Scientist: The target is a DUF7661 domain-containing protein from Oxalobacteraceae, possibly just one domain of it: MPAIKFNVFGRLVQVVHTAEGWRSYYPGADGKRRPASFIIPDFIEEDELVQYLGDLFHESASPGNPEVLRLD

The starting antibody Fv, numbered sequentially along each chain, is: VH: EVQLQQSGGELAKPGASVKMSCKSSGYDFTEEIIHWAKQAAGAGLEWIGYIMLPIDKIAYNAAFKGKATLAADKSSSTAYMAAAALTSEDSAVYYCARIVTSPLDYWGQGTTLTVSS VL: DVLMTQAPLTLPVSLGDQASISCRSSQALKRSSGNTLLEWYLQKPGQSPALLIYKVSRRYSGVPDRFSGSGSGTDFTLKISRVEAEDLGVYYCFQQSRNSATFGGGTKLEIK

Predicted structure:
């Protein structure tokens, strides 16, 4: 499945829906992605991901990066 | 192995309050969502609410707003449910259960609350 | 609010029978990335509830393949192909969203 891409208060995050639920990754400069340690509960819907990531990482907000944005 | 260990049974008088606990072990409590349910004798399960530890969010069944209060102590990996202004209709077994990725995959053993006449 | 209605309330069976339990929601259950978050739990006598089925049709680890779930929209079904004594108890369907959750009223599976 293609990744859903986000800018989470300035940090790039990729999220993939799998048979086992959501999987989260940080993309690397080398083109490889690494698993993120945070978990997204299965009941969070795709259209709720921006809000959930915002709630999860709210302390990372800054004037230059004040929000979570879905990319694509 | 994940376990949810609930506090012992309670006997209370009408009008009193009770606070019961649900201690989580075997996983990172701060990644868990703890649900609570009520089951009166001979009755089905009734959802009370949850506390979502990753984002510090609490949600309640409207029927339990003002009756139940949910809380957690991350340092002791323990969730709490308090109930106030007790009546005989509050007599029940109360369960906690948790979600991380699978829905409610682990349940506590239940806490029996008996409110005397 | 989403109401969950189960039928029948009591299901008497003989061991070895097929059993079928219905769960209906008052509105179509919302999908999450193509999955409907509808679960089934079994509460055996004297025990806490235990997860059987999640996402409508997926068996939780250790659940025998005689259990199957199906359905979509507002109508969901749990089937037991050959009832065994260990399957006796009360079955609950359950739906959840970010802000709320609902159990069905329960179906007691018992011996005729």
């Amino acid at each position: 499945m293609p990744a859903i891409k986000f800018n989470v208060f300035g940090r790039l995050v990729q999220v993939v829906h799998t048979a086992e639920g959501w999987r989260s990754y940080y993309p690397g400069a080398d083109g490889k992605r690494r698993p993120a340690s945070f978990i997204i509960p299965d009941f969070i819907e795709e259209d709720e991901l921006v809000q959930y990531l915002g709630d999860l990482f709210h302390e990372s907000a800054s004037p230059g990066n004040p929000e979570v944005l879905r990319l694509d | 192995e994940v376990q949810l260990q609930q506090s012992g049974g309670e006997l209370a008088k009408p009008g009193a309050s009770v606070k019961m606990s649900c201690k989580s072990s075997g996983y990172d409590f701060t990644e868990e969502i703890i649900h609570w349910a009520k089951q009166a004798a001979g009755a089905g399960l009734e959802w009370i609410g949850y506390i979502m530890l990753p984002i510090d969010k609490i949600a309640y069944n409207a029927a339990f707003k003002g009756k139940a209060t949910l809380a957690a102590d991350k340092s002791s990996s323990t969730a709490y449910m308090a109930a106030a202004a007790l009546t005989s209709e509050d007599s029940a077994v109360y369960y906690c259960a948790r979600i991380v990725t699978s829905p409610l995959d682990y349940w506590g053993q239940g806490t029996t609350l008996t409110v005397s006449s | 609010d989403v109401l969950m209605t189960q039928a029948p309330l009591t299901l008497p069976v003989s061991l070895g029978d097929q059993a079928s339990i219905s769960c209906r929601s008052s509105q179509a259950l919302k999908r999450s990335s193509g999955n409907t978050l509808l679960e089934w739990y079994l509460q055996k006598p004297g025990q806490s509830p235990a997860l059987l089925i999640y996402k409508v049709s997926r068996r939780y680890s250790g659940v025998p393949d005689r259990f199957s779930g199906s359905g979509s929209g507002t109508d969901f079904t749990l089937k037991i192909s050959r009832v065994e004594a260990e399957d006796l108890g009360v079955y609950y369907c359950f739906q959840q969203s970010r802000n709320s959750a609902t159990f069905g009223g329960g179906t007691k599976l018992e011996i005729k």

Colleague: Every structure and outcome here is computed rather than measured, with each verdict on binding drawn from how a predicted interface scores.

Scientist: What does H:I55L do, in heavy-chain CDR-H2?

Colleague: It is predicted to destabilize the complex, so the starting design remains the reference, our best so far. Both side chains lie against the target's helical residues Y52, D55 and L56. Elsewhere, H:E31 takes over from H:V100 at target I39, and L:R31 gains a hydrogen bond to the target backbone. Isoleucine's branching may fit the helix better, though the contacts don't settle that.

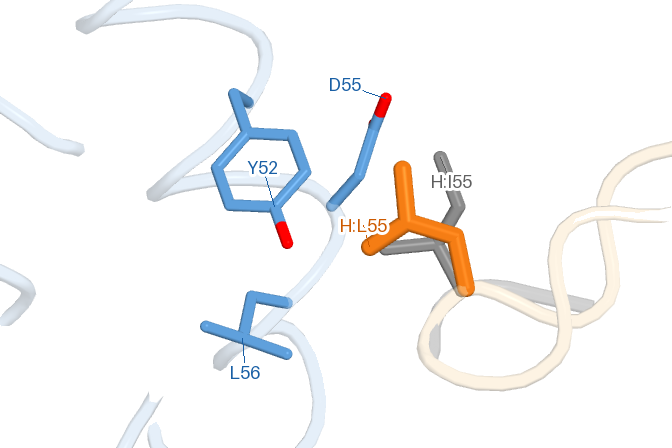
H:I55L beside target Y52, D55 and L56, with the old side chain gray, the new one orange and target residues blue. Each close-up shows one of several predicted models, with close polar atoms joined by dashes; the text follows the consensus of the predictions, so the two can differ.

Scientist: And L:K55N, in light-chain CDR-L2?

Colleague: That is predicted to be neutral, and the reference stands. The lysine's salt bridge with target D42 gives way to a hydrogen bond from asparagine to the backbone of target A19. Meanwhile L:N35 bonds to target D42 and L:S32 to target E45, while some nonpolar contacts fade. The new hydrogen bonds may make up for the lost charge pair.

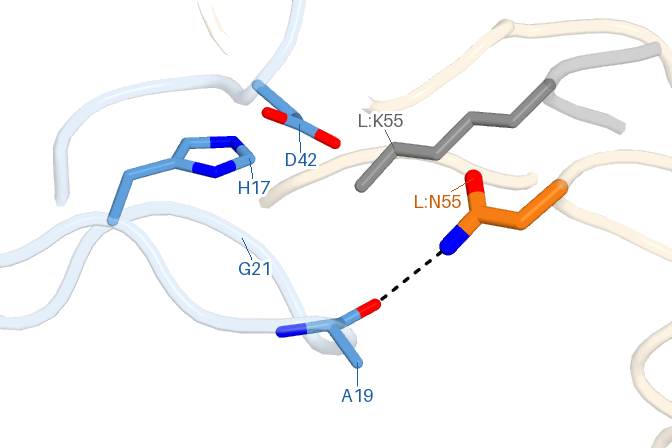
L:K55N with target H17, A19, G21 and D42.

Scientist: How does L:L37F fare in CDR-L1?

Colleague: The prediction is neutral again, so leucine stays. Phenylalanine rests against target D42 and F43 just as leucine does. The site seems to have room for a ring without gaining anything from it.

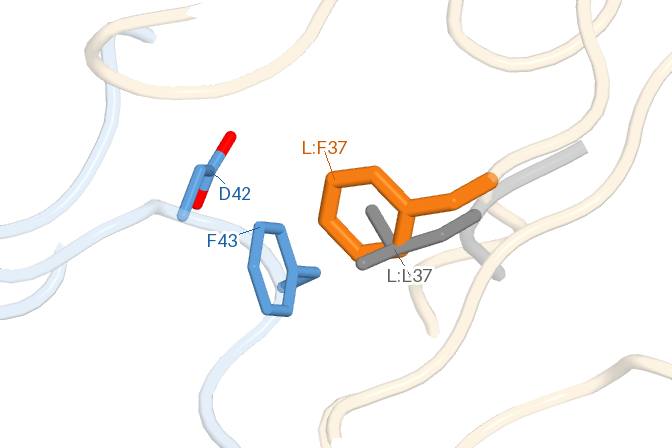
L:L37F next to target D42 and F43.

Scientist: What about L:R31S, in the same loop?

Colleague: It is predicted to leave stability about unchanged and isn't kept. Arginine and serine both only graze target E45. Elsewhere, L:S32 gains hydrogen bonds to that glutamate, while L:R98 loses its salt bridge with target D55. The long, positive side chain appears dispensable here.

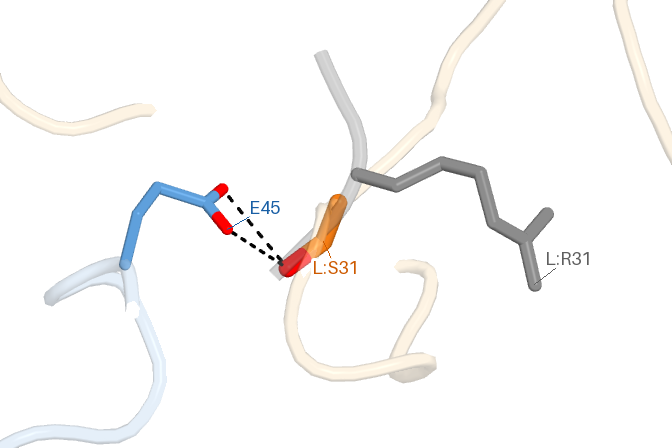
L:R31S near target E45.

Scientist: What happens with L:N35D, also in CDR-L1?

Colleague: This mutation is predicted to stabilize the complex and becomes the reference. Aspartate keeps asparagine's hydrogen bond to H17, on a target strand, and a charged acceptor may make a better partner for histidine. The surroundings adjust too: L:R31 and L:S32 gain hydrogen bonds involving the backbone at target F43 and E45, and H:S102 settles against target D42, although L:Q96 loses touch with target F43. The benefit could be spread over these changes.

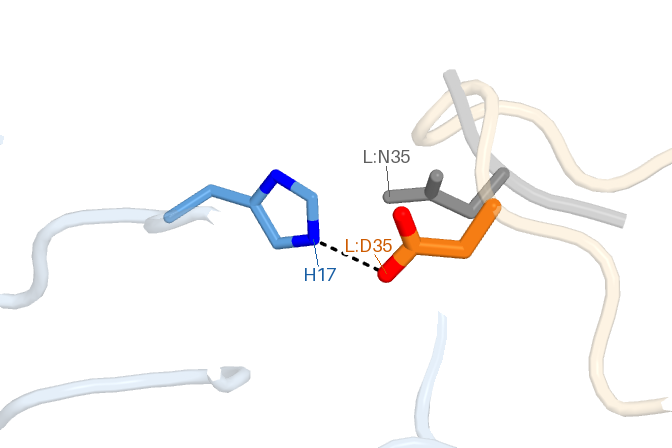
L:N35D with target H17.

Scientist: With that aspartate in place, what does nearby L:S33N do?

Colleague: It is predicted to be neutral, so serine remains. Serine already sits against target H17, and asparagine adds a hydrogen bond to it. Polar groups give up water to pair with each other, which may be why the extra bond brings no net gain.

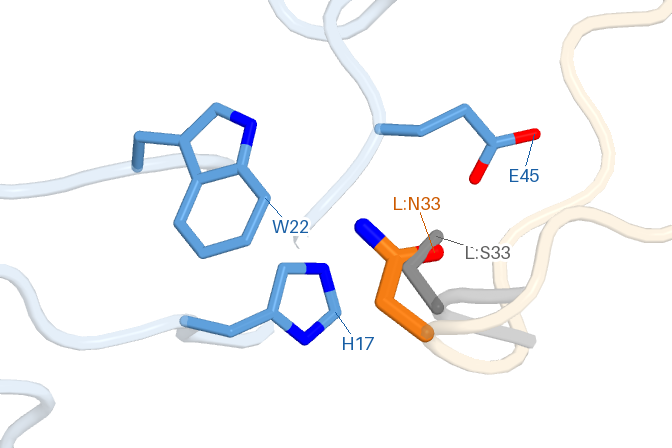
L:S33N with target H17, W22 and E45.

Scientist: And if position L:37 turns polar, with L:L37N?

Colleague: The complex is predicted to be destabilized, and the mutation is dropped. Leucine fits against target D42 and F43, whereas asparagine hardly reaches them. H:S102 also loses contact with target D42, though L:Q96 returns to target F43. Since phenylalanine is tolerated, this position seems to need nonpolar bulk more than one exact shape.

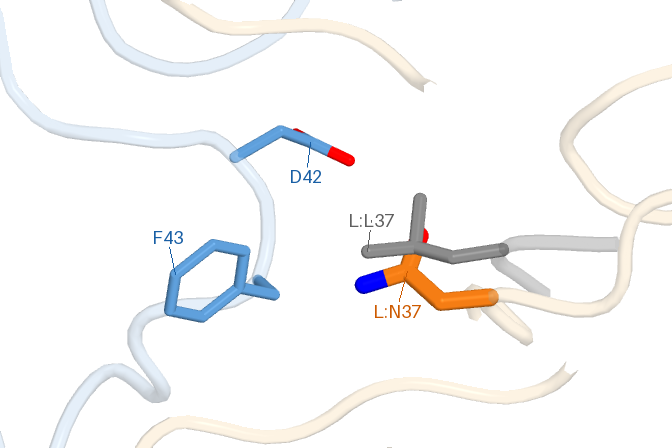
L:L37N next to target D42 and F43.

Scientist: How about H:I99E, in CDR-H3?

Colleague: It is predicted to be deleterious, so the reference holds. Glutamate still lies against target F43, but puts a negative charge where isoleucine offered hydrocarbon. Further along the loop, H:T101 loses its backbone-to-backbone hydrogen bond with target D42, and H:S102 loses contact with the same residue. New contacts elsewhere, including H:Y50 with target F43, apparently don't repay the cost of a carboxylate beside an aromatic ring on an acidic loop.

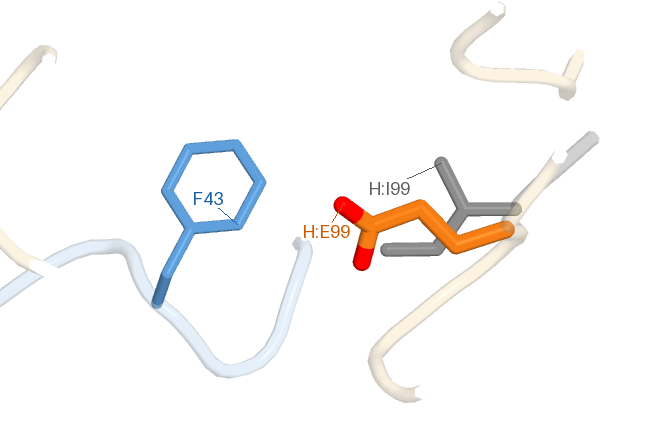
H:I99E beside target F43.

Scientist: What comes of L:R31L, back in CDR-L1?

Colleague: Leucine is predicted to be beneficial and joins L:N35D in the reference. In the preceding reference, arginine hydrogen-bonds to the backbone of target D42, F43 and I44 and forms a salt bridge with target E45. Leucine gives all that up but still nestles against target F43 and E45. H:S102 gains a hydrogen bond to target D42, and the L:S33 backbone gains one to target H17. L:D35 ends up close to target D42, a potentially repulsive pairing.

Scientist: Why would giving up a salt bridge help?

Colleague: Perhaps arginine's polar bonds scarcely cover the cost of shedding water, while leucine shields the phenylalanine ring cheaply. The neutral serine result, though from before L:N35D, suggests that removing arginine isn't enough and that the nonpolar surface matters.

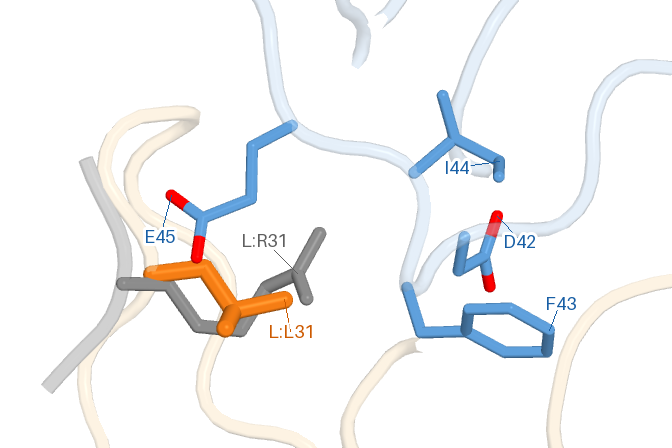
L:R31L with target D42, F43, I44 and E45.

Scientist: What does L:S33T do on that background?

Colleague: Its predicted effect is neutral, and it isn't carried forward. Threonine keeps serine's contacts with target H17 and W22 but lacks the backbone hydrogen bond to the histidine. Together with the asparagine result, that suggests several small polar residues serve about equally well.

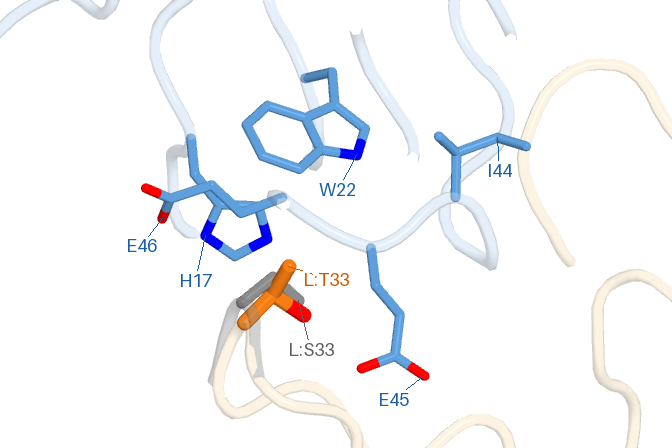
L:S33T with target H17, W22, I44, E45 and E46.

Scientist: And L:S97N, in CDR-L3?

Colleague: No real change in stability is predicted, so the reference is unaltered. Serine only brushes target F43, and the somewhat larger asparagine engages it no more closely.

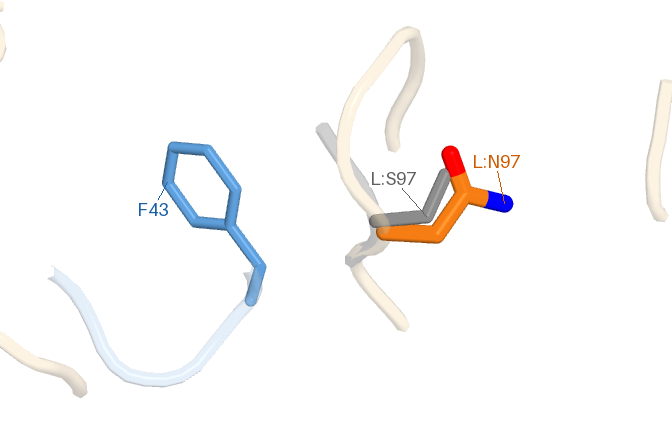
L:S97N near target F43.

Scientist: What about H:E31L, in CDR-H1?

Colleague: This too is predicted to be neutral and is left out. Glutamate and leucine are each only marginally in touch with target I39. Leucine would suit that isoleucine chemically, but it seems too far away to bury much surface.

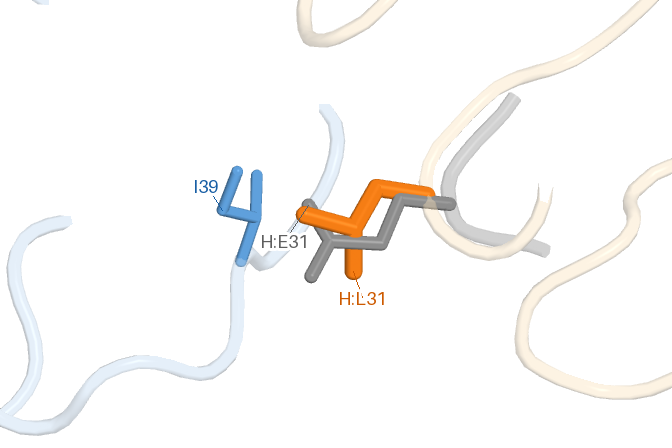
H:E31L near target I39.

Scientist: How does L:R58Y turn out, in CDR-L2?

Colleague: It is predicted to destabilize the complex, so arginine stays. The arginine hydrogen-bonds to the backbone of target A19 and forms a salt bridge with target E20, both in a loop. Tyrosine makes no lasting contact with the target, probably because it lacks arginine's charge and flexible reach.

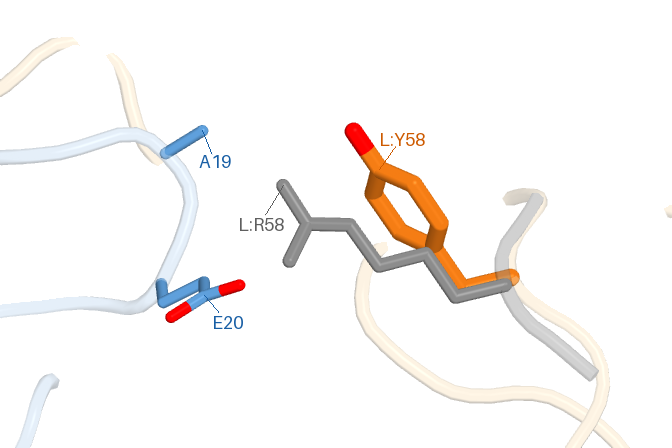
L:R58Y with target A19 and E20.

Scientist: What is the effect of H:Y27F, in CDR-H1?

Colleague: Neutral is the prediction, and tyrosine is retained. It only skims target I39, and phenylalanine has no consistent contact at all. The hydroxyl appears to contribute little at this edge of the interface.

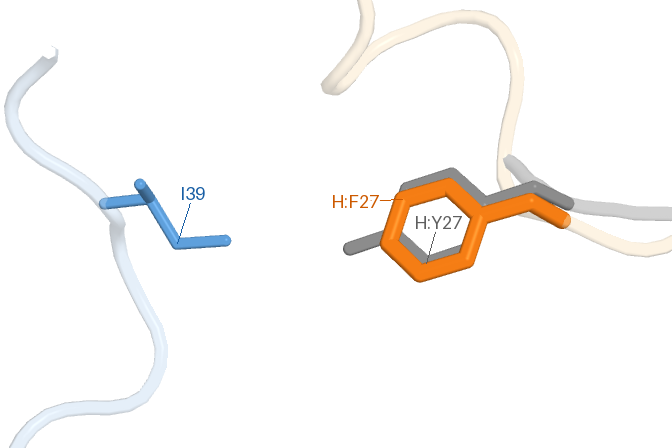
H:Y27F near target I39.

Scientist: And L:R58F?

Colleague: Phenylalanine is predicted to be deleterious and isn't adopted. As with tyrosine, the bonds to target A19 and E20 vanish with nothing to replace them. With or without a hydroxyl, a ring seems a poor match for a site offering a backbone carbonyl and a carboxylate.

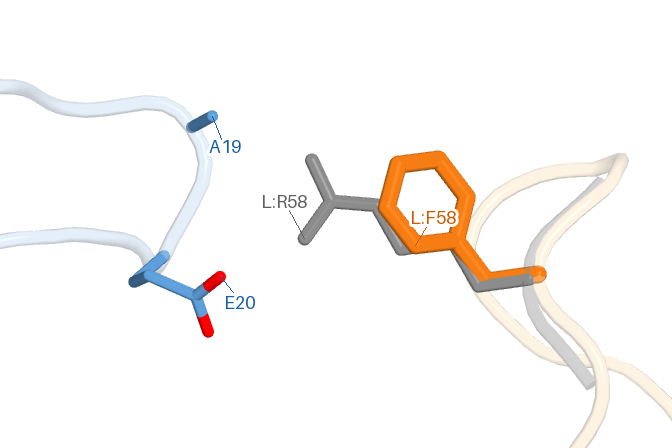
L:R58F with target A19 and E20.

Scientist: What does H:V100Y do in CDR-H3?

Colleague: It is predicted to destabilize the complex severely, and the reference keeps valine. Valine sits snugly against target I39, while the larger tyrosine scarcely meets it. Its neighbors suffer as well: H:I99 loses target F43, H:T101 loses its backbone hydrogen bond with target D42, and H:S102 no longer rests against that aspartate. The likely reading is that the ring doesn't fit and pushes this stretch of CDR-H3 out of place.

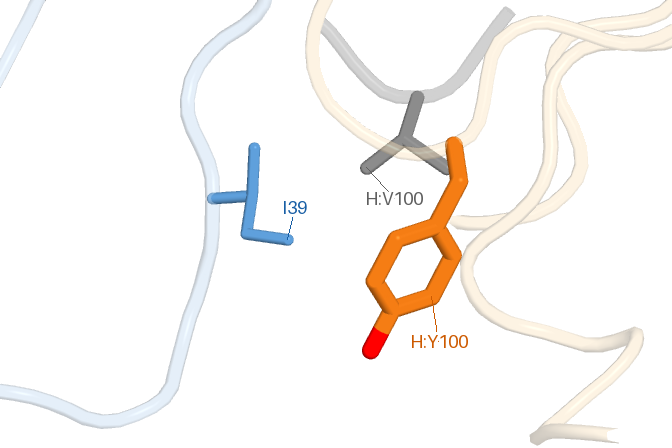
H:V100Y beside target I39.

Scientist: How about L:S32K, in CDR-L1?

Colleague: It comes out neutral in the predictions, so serine stays. Lysine keeps the backbone hydrogen bond to target E45, trades serine's side-chain bond for close contact with that residue, and adds a salt bridge with target D47. But L:R58 loses its salt bridge with target E20, and the L:S33 backbone switches its bond from target H17 to E45. The gains and losses plausibly cancel.

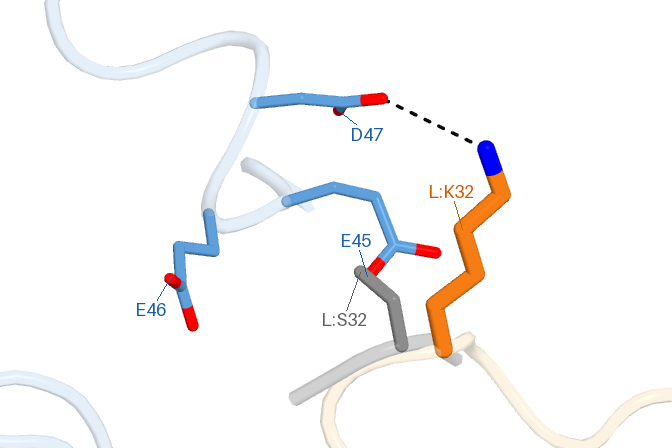
L:S32K with target E45, E46 and D47.

Scientist: And H:I99M, in CDR-H3?

Colleague: Methionine is predicted to stabilize the complex and enters the reference. It lies against target F43 as isoleucine does, so the contacts alone don't explain the gain. Its flexible, sulfur-containing side chain may mold to the ring better. Glutamate is also unbranched and flexible yet is predicted to be deleterious, so remaining nonpolar probably matters.

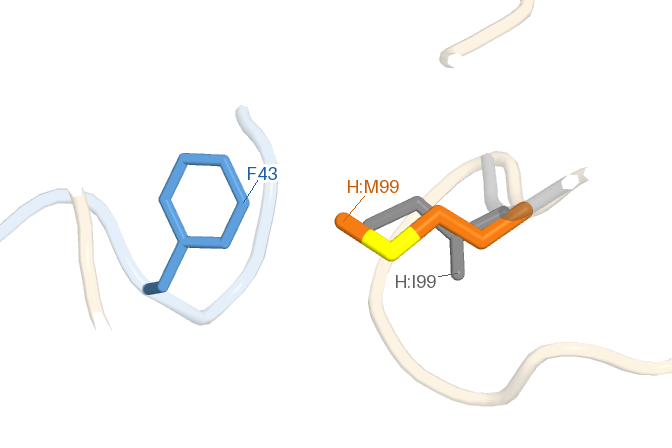
H:I99M beside target F43.

Scientist: Which design is best overall?

Colleague: The one carrying L:N35D+L:R31L+H:I99M. It is predicted to form a far more stable complex than the starting design, and its interface is modelled with confidence. Its sequence is: VH: EVQLQQSGGELAKPGASVKMSCKSSGYDFTEEIIHWAKQAAGAGLEWIGYIMLPIDKIAYNAAFKGKATLAADKSSSTAYMAAAALTSEDSAVYYCARMVTSPLDYWGQGTTLTVSS VL: DVLMTQAPLTLPVSLGDQASISCRSSQALKLSSGDTLLEWYLQKPGQSPALLIYKVSRRYSGVPDRFSGSGSGTDFTLKISRVEAEDLGVYYCFQQSRNSATFGGGTKLEIK

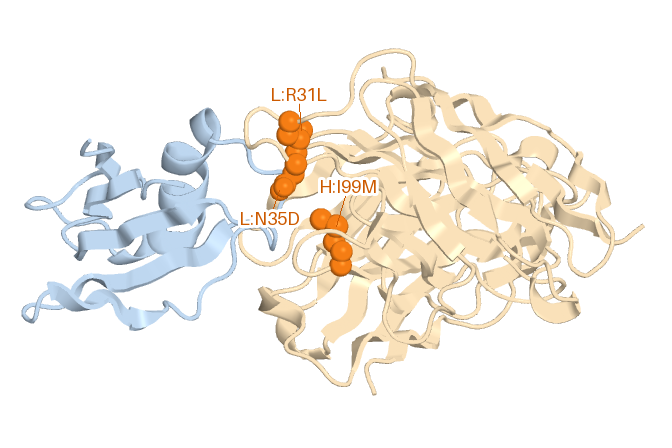
The whole final complex, with the target pale blue, the binder pale orange and side chains that differ from the start shown as orange spheres.

Scientist: So what does this target want from a binder?

Colleague: Above all, the predictions favor a largely nonpolar surround for target F43. H:I33, H:Y50, H:M52, H:M99, L:L31, L:L37 and L:R98 all meet that ring. Methionine is preferred at H:99 and leucine at L:31, while L:37 takes leucine or phenylalanine. Nearby, they favor compact valine at H:100 against target I39, with H:T101 and H:S102 hydrogen-bonded to target D42, and isoleucine at H:55 against target Y52, D55 and L56.

At the polar sites, they favor aspartate at L:35 for target H17 and arginine at L:58 for target A19 and E20. L:K55 pairs with target D42, although asparagine does about as well, and L:R98 pairs with target E48, untested by mutation. L:32 and L:33 tolerate the polar replacements tried, and the changes at peripheral H:27, H:31 and L:97 make little difference.

The predictions argue against a negative charge at H:99, a small polar residue at L:37, leucine at H:55, aromatic rings at L:58 and especially tyrosine's bulk at H:100. They also suggest that an added hydrogen bond or salt bridge is no guarantee of gain on this acidic surface, where the fit around target F43 appears to count for more.